# Side-chain replacements in a minibinder for O-acetyl-ADP-ribose deacetylase

The target was a bacterial O-acetyl-ADP-ribose deacetylase, possibly a single domain of the full protein. Its site consisted mostly of loops, with a helix alongside.

Target sequence: MGLQFIKGDITEIKADVIVNAANTELKHGGGVARAILLKGGKIIQEESDKIGWVDLGDFAITSAGNLKAKKIVHIPTIDYKNSKKISYSMLESVLIKVFSWCKENKMKSIALPLLGTGVVGLEKERAKEIIKKVARDFEDLDVMVVEK

Starting binder, 93 residues: SEQEELRREAEEILRLIEKLEEKVEKAKTLEERARHLLFMQLALAELSGFLEEEKALSPEARRELERRRDELRRVARRLAAPVAAAQARRARQ

A model of the two together, with the target as the first chain:
Amino acid sequence: MGLQFIKGDITEIKADVIVNAANTELKHGGGVARAILLKGGKIIQEESDKIGWVDLGDFAITSAGNLKAKKIVHIPTIDYKNSKKISYSMLESVLIKVFSWCKENKMKSIALPLLGTGVVGLEKERAKEIIKKVARDFEDLDVMVVEK
Amino acid sequence: SEQEELRREAEEILRLIEKLEEKVEKAKTLEERARHLLFMQLALAELSGFLEEEKALSPEARRELERRRDELRRVARRLAAPVAAAQARRARQ
């Protein structure tokens, strides 16, 4: 019941939900998304392909394959087709949606990367403050922010 | 096979980069052109990360994919110079 900042490999974390830093096409080609696909298995991409598209500010759910999780939540941070990227306000909004989904579905723990802070360009400290702000409203959810 | 899947995934990124190049060429405003160029450069970085991480690619496939990536990098550099020049002119107005 709390918020932790952990240095490590998100694909090795045991949690009810693991968050993937996706693109809007759900094509898991690099970074965290590629690591999740390689560790979790091709079922993740197969299920992603059936979904097809997720707008910035929204999320999609797949099974977790071989990861130590019940579900993967895919949060797009970049939209290559429309040349758009996640903003700080979209990050806050989608985290509220995802943590609410966790509560409604009785998920007790979630592990997420610092969304939008790599090439997408959000500042790490500001992204951390947003995660802290949102997590305060979800006291029954154990939130692990995983940095490599 | 694993080789076929890896090649297909790399080809998808390459096609994305080519579509972004086309959007740079067709852009009607400086702002649109600069935005599409930025995303072209981001997609090139994603391909480079893919190629660095994928140990299972054959040396032949890797060399061909790297050659195509490098060719698109050269295109992106050629597109960047006039965009930067136009941005500098606009900032002085």
């Amino acid at each position: 019941m709390g918020l932790q900042f952990i240095k490590g490999d998100i694909t090795e974390i045991k949690a009810d939900v693991i968050v993937n830093a996706a693109n809007t096409e759900l094509k898991h080609g690099g970074g965290v998304a590629r690591a999740i696909l390689l560790k979790g298995g091709k079922i993740i991409q197969e299920e992603s392909d059936k979904i097809g598209w997720v707008d910035l500010g929204d999320f999609a759910i797949t099974s977790a394959g071989n990861l130590k999780a019940k579900k993967i939540v895919h949060i797009p941070t970049i939209d290559y087709k429309n040349s758009k990227k996640i903003s700080y306000s979209m990050l806050e909004s989608v985290l509220i949606k995802v943590f609410s989904w966790c509560k409604e579905n009785k998920m007790k723990s979630i592990a997420l990367p610092l969304l939008g802070t790599g090439v997408v360009g959000l500042e790490k400290e500001r992204a951390k403050e947003i995660i802290k702000k949102v997590a305060r409203d979800f006291e029954d959810l154990d939130v692990m922010v995983v940095e490599k | 096979s694993e080789q076929e899947e890896l090649r297909r995934e790399a080809e998808e990124i390459l096609r994305l980069i080519e579509k972004l190049e086309e959007k740079v060429e067709k852009a009607k405003t400086l702002e649109e052109r600069a935005r599409h160029l930025l995303f072209m450069q981001l997609a090139l970085a994603e391909l480079s990360g893919f190629l660095e991480e994928e140990k299972a690619l054959s040396p032949e496939a890797r060399r061909e994919l790297e050659r195509r990536r490098d060719e698109l990098r050269r295109v992106a550099r050629r597109l960047a110079a006039p965009v930067a020049a136009a941005q500098a002119r606009r900032a002085r107005q």

The site included the target's glycine loop (Gly29 to Gly31), the helix carrying Arg34, a loop from Ile78 to Lys85, and the Val119/Val120 pair. The binder faced it with helices 1 and 2. Initially, binder Glu9 and Glu54 formed salt bridges with target Arg34, while binder Leu16, Phe39, Ala43 and Glu46 surrounded target Tyr80.

All structures, and all judgments of whether binding rose, fell or held, were computed rather than measured. Each trial made replacements in the running best binder and was compared with it.

## The Arg34 salt bridge and the valine pair

Trial 1. After Glu9Asp, predicted binding of the target improved greatly. On helix 1, Asp9 kept the salt bridge to target Arg34 and also packed against it. Binder Ile13 and Glu46 gained contacts with target Gly29, and Glu46 now packed against target Tyr80. The shorter acid may have let the binder sit closer to the glycine loop. This became the running best.

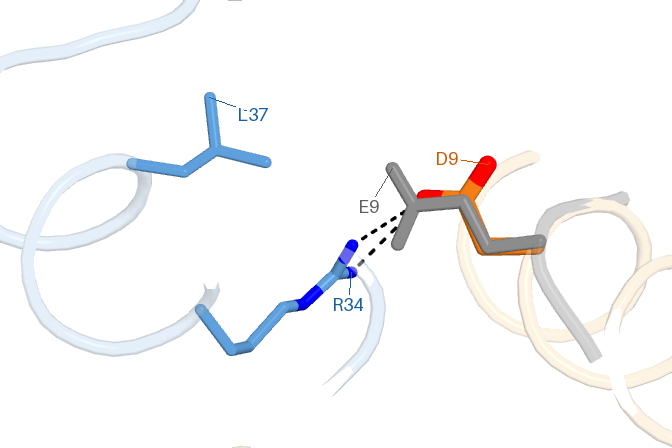
Glu9Asp beside target Arg34 and Leu37, with the old side chain gray, the new one orange and target residues blue. Only one of the repeated predictions is pictured each time, with dashes for its possible hydrogen bonds; the description keeps to bonds found in a majority of the models.

Trial 2. What Leu42Phe did, in the prediction, was boost binding. On helix 2, Leu42 had packed against target Val119. Phe42 reached target Ile78, Tyr80, Lys85 and Val120 as well, and kept a backbone hydrogen bond with Tyr80. The broad ring probably covered this largely nonpolar patch more fully. The replacement was carried forward.

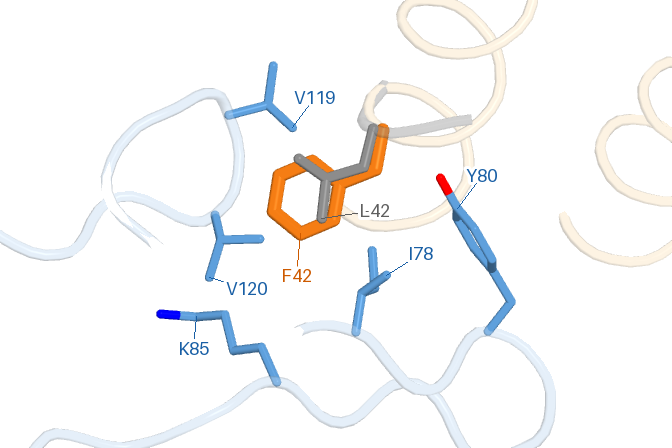
Leu42Phe with target Ile78, Tyr80, Lys85, Val119 and Val120.

Trial 3. With Asp9Glu+Phe42Gly, the complex was expected to form far less readily, and it could not be modelled reliably. The pair reversed the first replacement and removed the ring at position 42, putting a helix-weakening glycine in its place. Either could have contributed. The running best was unchanged.

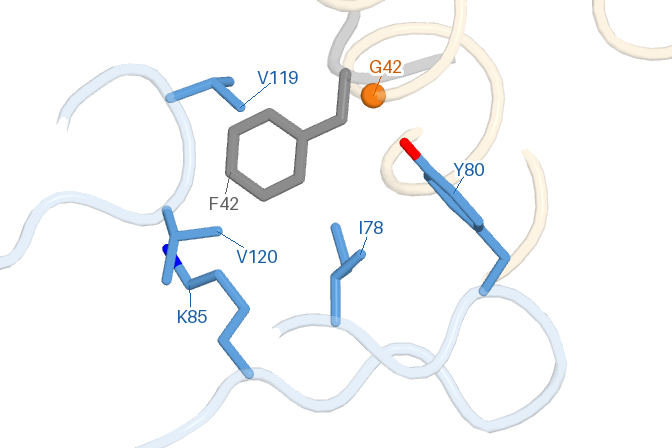
Phe42Gly with target Ile78, Tyr80, Lys85, Val119 and Val120.

## Along the glycine loop and Arg34 helix

Trial 4. Glu46His gave what was predicted to be a much poorer binder, with no dependable placement on the target. Glu46, on helix 2, had hydrogen-bonded to target Tyr80 and the backbone of target Gly29 and Gly30. A carboxylate suits exposed backbone NH groups, and a mostly neutral ring was probably a poor substitute. Glu46 stayed.

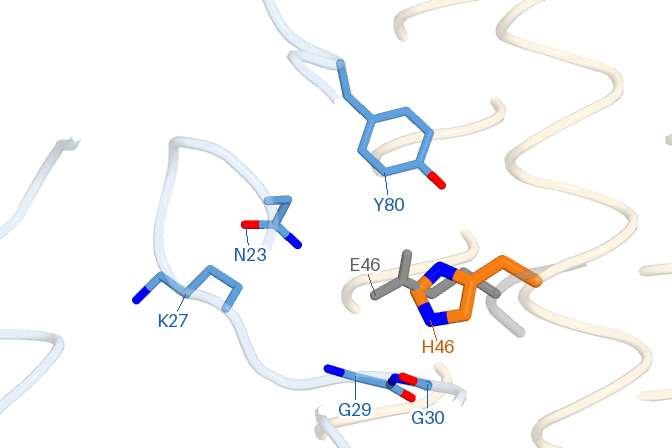
Glu46His with target Asn23, Lys27, Gly29, Gly30 and Tyr80.

Trial 5. Relative to the running best, Gly49Arg made a poorer binder in the model. Like the glycine on helix 2, arginine only grazed target Gly30 and Gly31, and it also brushed Val119. Binder Glu53 gained a hydrogen bond to target Gly31, but Phe42 lost its bond to target Tyr80 and its packing on Val120, and Glu46 lost its bond to Gly29. The added bulk may have shifted the helix. It was discarded.

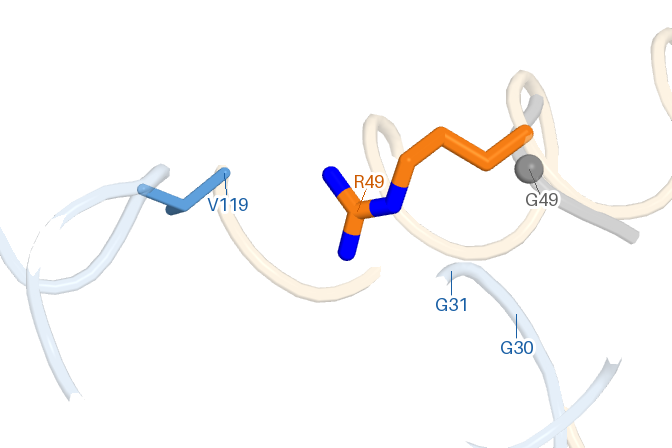
Gly49Arg with target Gly30, Gly31 and Val119.

Trial 6. After Glu53Asp, predicted binding deteriorated sharply. Glu53, late in helix 2, had rested against target Arg34, whereas Asp53 held no lasting contact. Binder Phe42 and Glu46 suffered the same losses as in trial 5. Shortening an acid had helped at position 9, but here the length seemed necessary. Glu53 was retained.

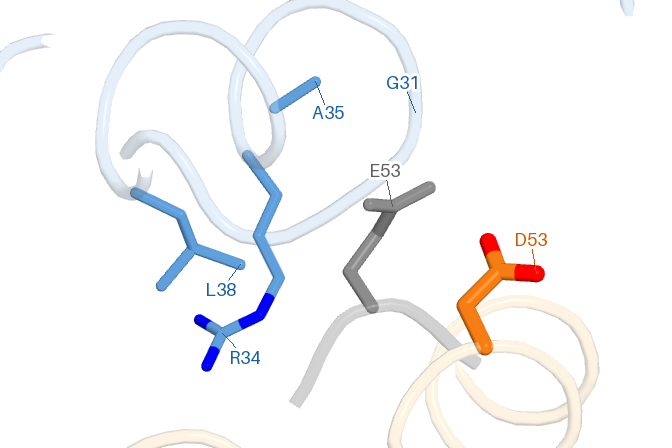
Glu53Asp with target Gly31, Arg34, Ala35 and Leu38.

Trial 7. Glu46Asp essentially left computed binding as it was. Asp46 still packed on target Gly29 and hydrogen-bonded to the Gly30 backbone, although the bonds to Gly29 and Tyr80 disappeared. Binder Ala45 gained packing on target Val119, while Phe42 lost contact with target Tyr80 and Glu5 lost its salt bridge to target Lys42. A carboxylate at the glycine loop apparently mattered more than its full set of bonds. The running best kept Glu46.

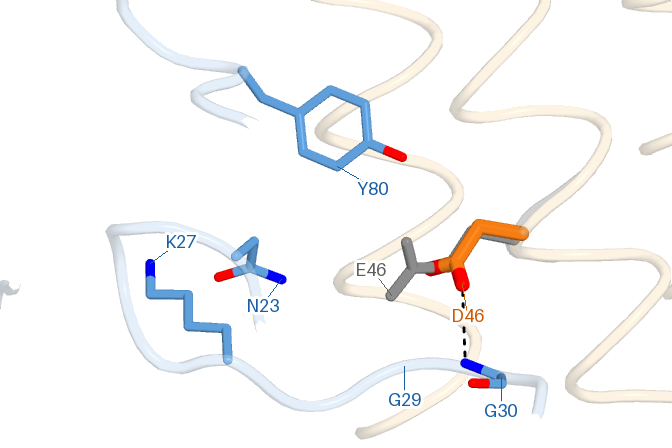
Glu46Asp with target Asn23, Lys27, Gly29, Gly30 and Tyr80.

Trial 8. With Phe50Met, the complex was predicted to form less readily. Both side chains packed from helix 2 against target Gly29 and Arg34, but binder Ile13 and Glu54 lost their packing on those residues, respectively. A flat ring may have supported this region better than a flexible chain. Phe50 stayed.

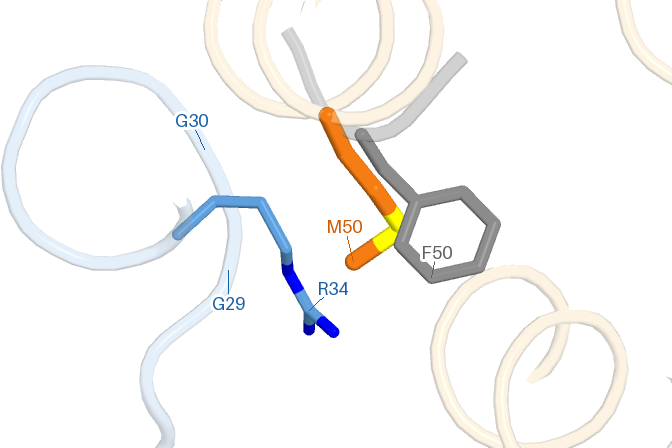
Phe50Met with target Gly29, Gly30 and Arg34.

## Beside Val119 and along helix 1

Trial 9. Arg15Glu+Ala45Val gave a likely better binder than the running best, according to the model. Position 15, on helix 1, had no stable target contact with either residue. On helix 2, Ala45 had only grazed target Val119, whereas Val45 packed against it. That nonpolar contact was a plausible explanation, but neither replacement was tested alone. Both were carried forward.

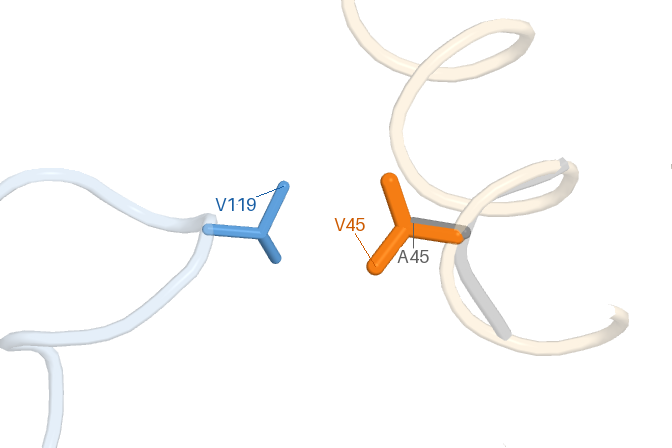
Ala45Val with target Val119.

Trial 10. Phe42Leu made the binder a poorer predicted partner for the target. Phe42 had spanned target Tyr80, Lys85, Val119 and Val120, while leucine reached only Ile78 and Val119. This agreed with trial 2 and again suggested that the patch suited a broad ring. Phe42 was kept.

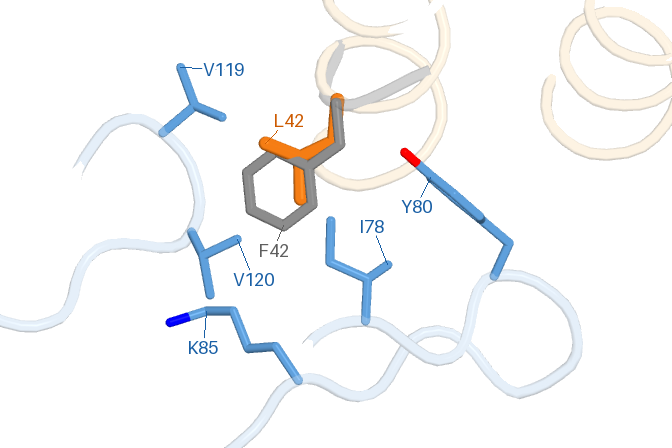
Phe42Leu with target Ile78, Tyr80, Lys85, Val119 and Val120.

Trial 11. After Ile13Trp+Gly49Ala, modelled binding deteriorated markedly. Trp13, on helix 1, kept the contact with target Gly29 and added Tyr80, while Ala49 only brushed target Gly30. Binder Asp9 lost both its packing and its salt bridge with target Arg34, and Phe42 traded target Lys85 for Ile78. Extra bulk at either position might have displaced the binder. Neither replacement was kept.

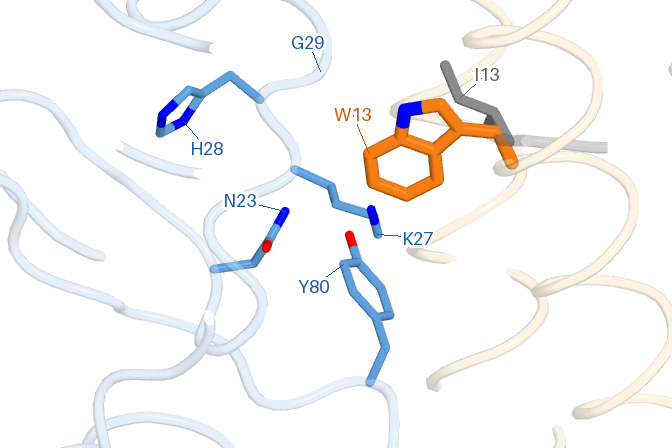
Ile13Trp with target Asn23, Lys27, His28, Gly29 and Tyr80.

Trial 12. What Leu6Ala did was leave predicted binding about where it stood. Both residues, early in helix 1, made only glancing contact with target Arg34. Binder Glu54 lost packing on target Arg34 and Leu38 at little apparent cost, suggesting that this edge was forgiving. The running best retained Leu6.

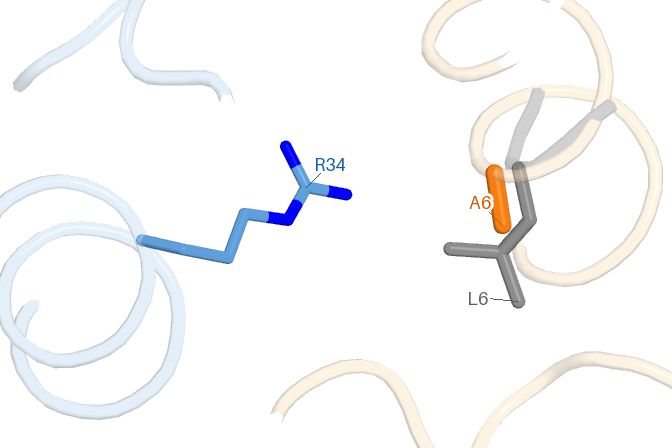
Leu6Ala with target Arg34.

## The end of helix 2

Trial 13. With Glu53Arg, the complex was expected to form much less readily. Glu53 had packed on target Arg34 and Ala35, but Arg53 merely skimmed Arg34 and the glycine loop. Binder Glu5, Ile13 and Phe42 lost contacts with target Lys42, Gly29 and Tyr80, respectively, although Phe42 gained Ile78. A positive charge beside target Arg34 was probably repelled. Glu53 stayed.

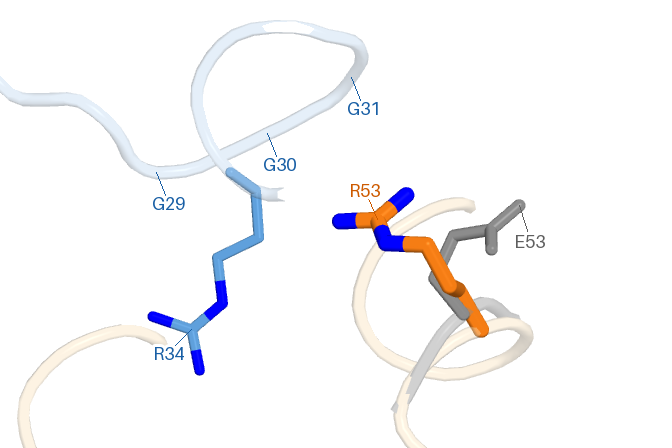
Glu53Arg with target Gly29, Gly30, Gly31 and Arg34, the old binder laid onto the new pose.

Trial 14. Glu53Trp gave a binder predicted to be poorer than the running best. Tryptophan kept the packing on target Arg34 and Ala35 and added Leu38, while binder Asp9 stopped packing on Arg34. It was not kept. Taken together, the variants at position 53 suggested that both reach and negative charge mattered, with tryptophan supplying only the reach.

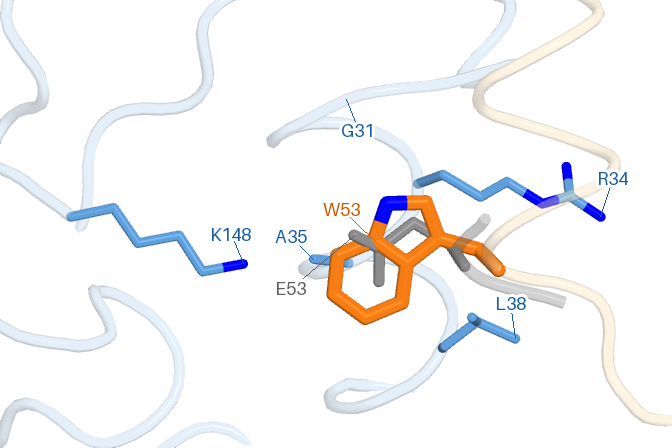
Glu53Trp with target Gly31, Arg34, Ala35, Leu38 and Lys148.

Trial 15. Relative to the running best, Phe50Trp made a far poorer binder in the prediction. Trp50 still lay against target Gly29 and Arg34, but binder Asp9 lost packing on Arg34 and Glu54 lost it on target Leu38. These modest changes did not fully explain so large a drop, though the bigger ring may have crowded its neighbors. Phe50 remained.

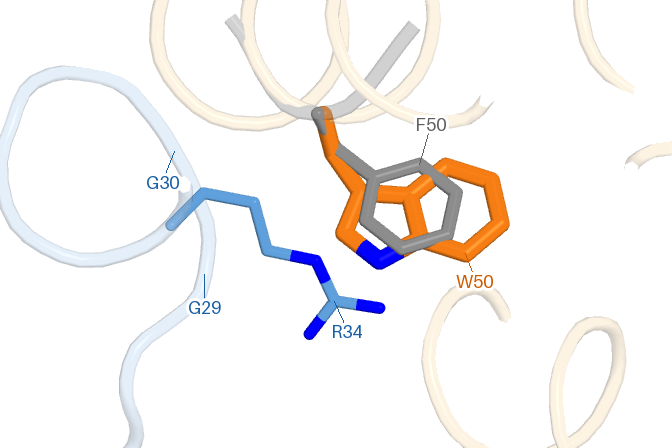
Phe50Trp with target Gly29, Gly30 and Arg34.

## Around Tyr80

Trial 16. After Glu46Ile, predicted binding deteriorated steeply. Isoleucine could form none of glutamate's side-chain hydrogen bonds and only brushed target Gly30, Tyr80 and Val119. Binder Ile13 left target Gly29, and Phe42 exchanged target Tyr80 and Lys85 for Ile78. Alongside the histidine and aspartate results, this pointed to a need for an acid. The replacement was dropped.

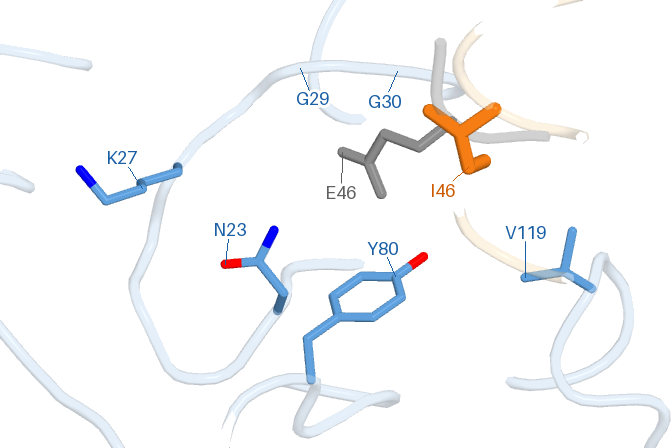
Glu46Ile with target Asn23, Lys27, Gly29, Gly30, Tyr80 and Val119.

Trial 17. Leu16Tyr greatly reduced computed binding and left the binder's placement uncertain. Leu16 had packed from helix 1 against target Tyr80. A longer, more polar ring may not have fitted there, but no reliable contacts were available to check this. Leu16 stayed.

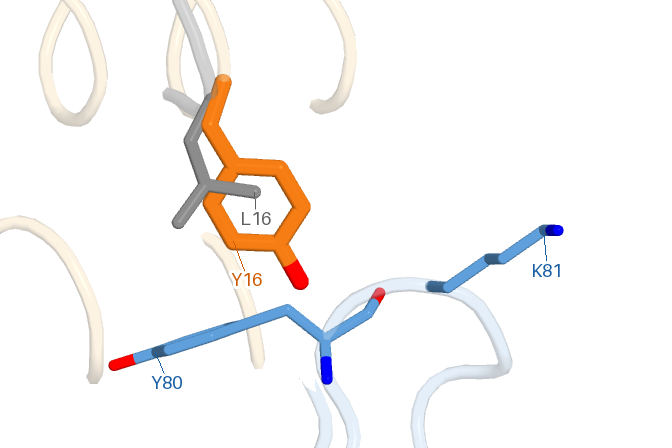
Leu16Tyr with target Tyr80 and Lys81, the variant laid onto the earlier design's pose.

Trial 18. With Phe39Leu, the complex was predicted to form far less readily. Phe39, on helix 2, had covered target Ile78, Tyr80, Ser83, Lys84 and Lys85, and leucine missed both lysines. Binder His36 gained packing on target Ser83, but Asp9, Phe42 and Phe50 lost packing on target Arg34, Lys85 and Gly29, respectively. The ring probably steadied the interface well beyond its own loop. Phe39 was kept.

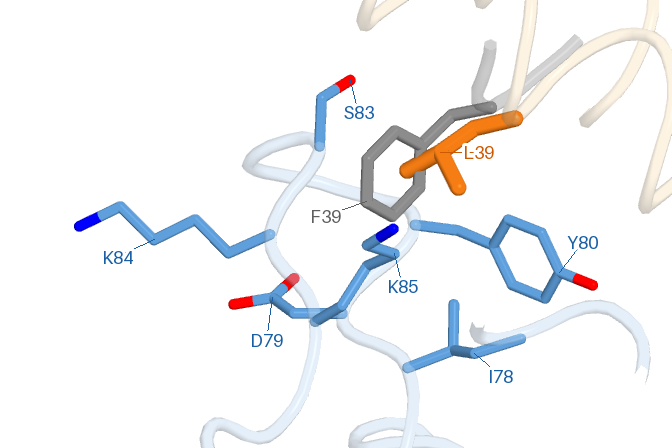
Phe39Leu with target Ile78, Asp79, Tyr80, Ser83, Lys84 and Lys85.

## The whole interface

The best design overall came from trial 9 and carried Glu9Asp+Arg15Glu+Leu42Phe+Ala45Val. It was predicted to bind far better than the starting binder, and its interface was modelled with confidence.

Final binder: SEQEELRRDAEEILELIEKLEEKVEKAKTLEERARHLLFMQFALVELSGFLEEEKALSPEARRELERRRDELRRVARRLAAPVAAAQARRARQ

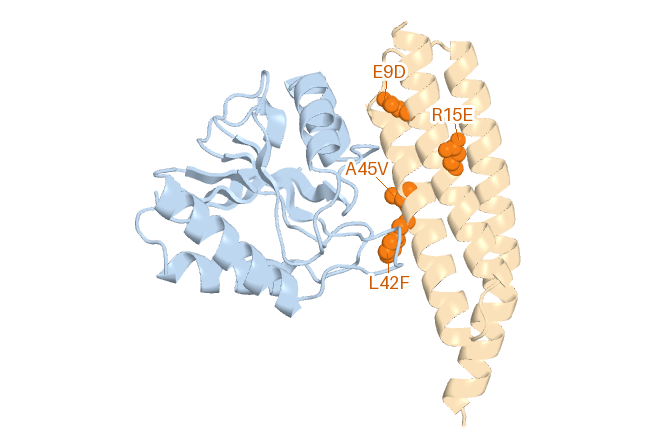
The whole final complex, with the target pale blue, the binder pale orange and side chains that differ from the start as orange spheres.

The predictions favored acids facing the target's Arg34 helix and glycine loop. Beside Arg34, the binder did best with a short Asp9 and a longer Glu53. At the glycine loop, binder position 46 accepted either glutamate or aspartate.

They also favored phenylalanine at binder position 39 against the target's Tyr80 loop, at 42 between that loop and the valine pair, and at 50 against target Gly29 and Arg34. Binder Leu16 suited target Tyr80. Binder Val45 appeared to suit target Val119, although its effect was never separated from that of Glu15.

The predictions argued against removing the acid at binder position 46, shortening the acid at 53 or replacing it with arginine or tryptophan, and trading the phenylalanines for smaller side chains. Added bulk fared poorly as Tyr16, Arg49, Trp50 and the Trp13/Ala49 pair, so touching more of the target was not enough by itself.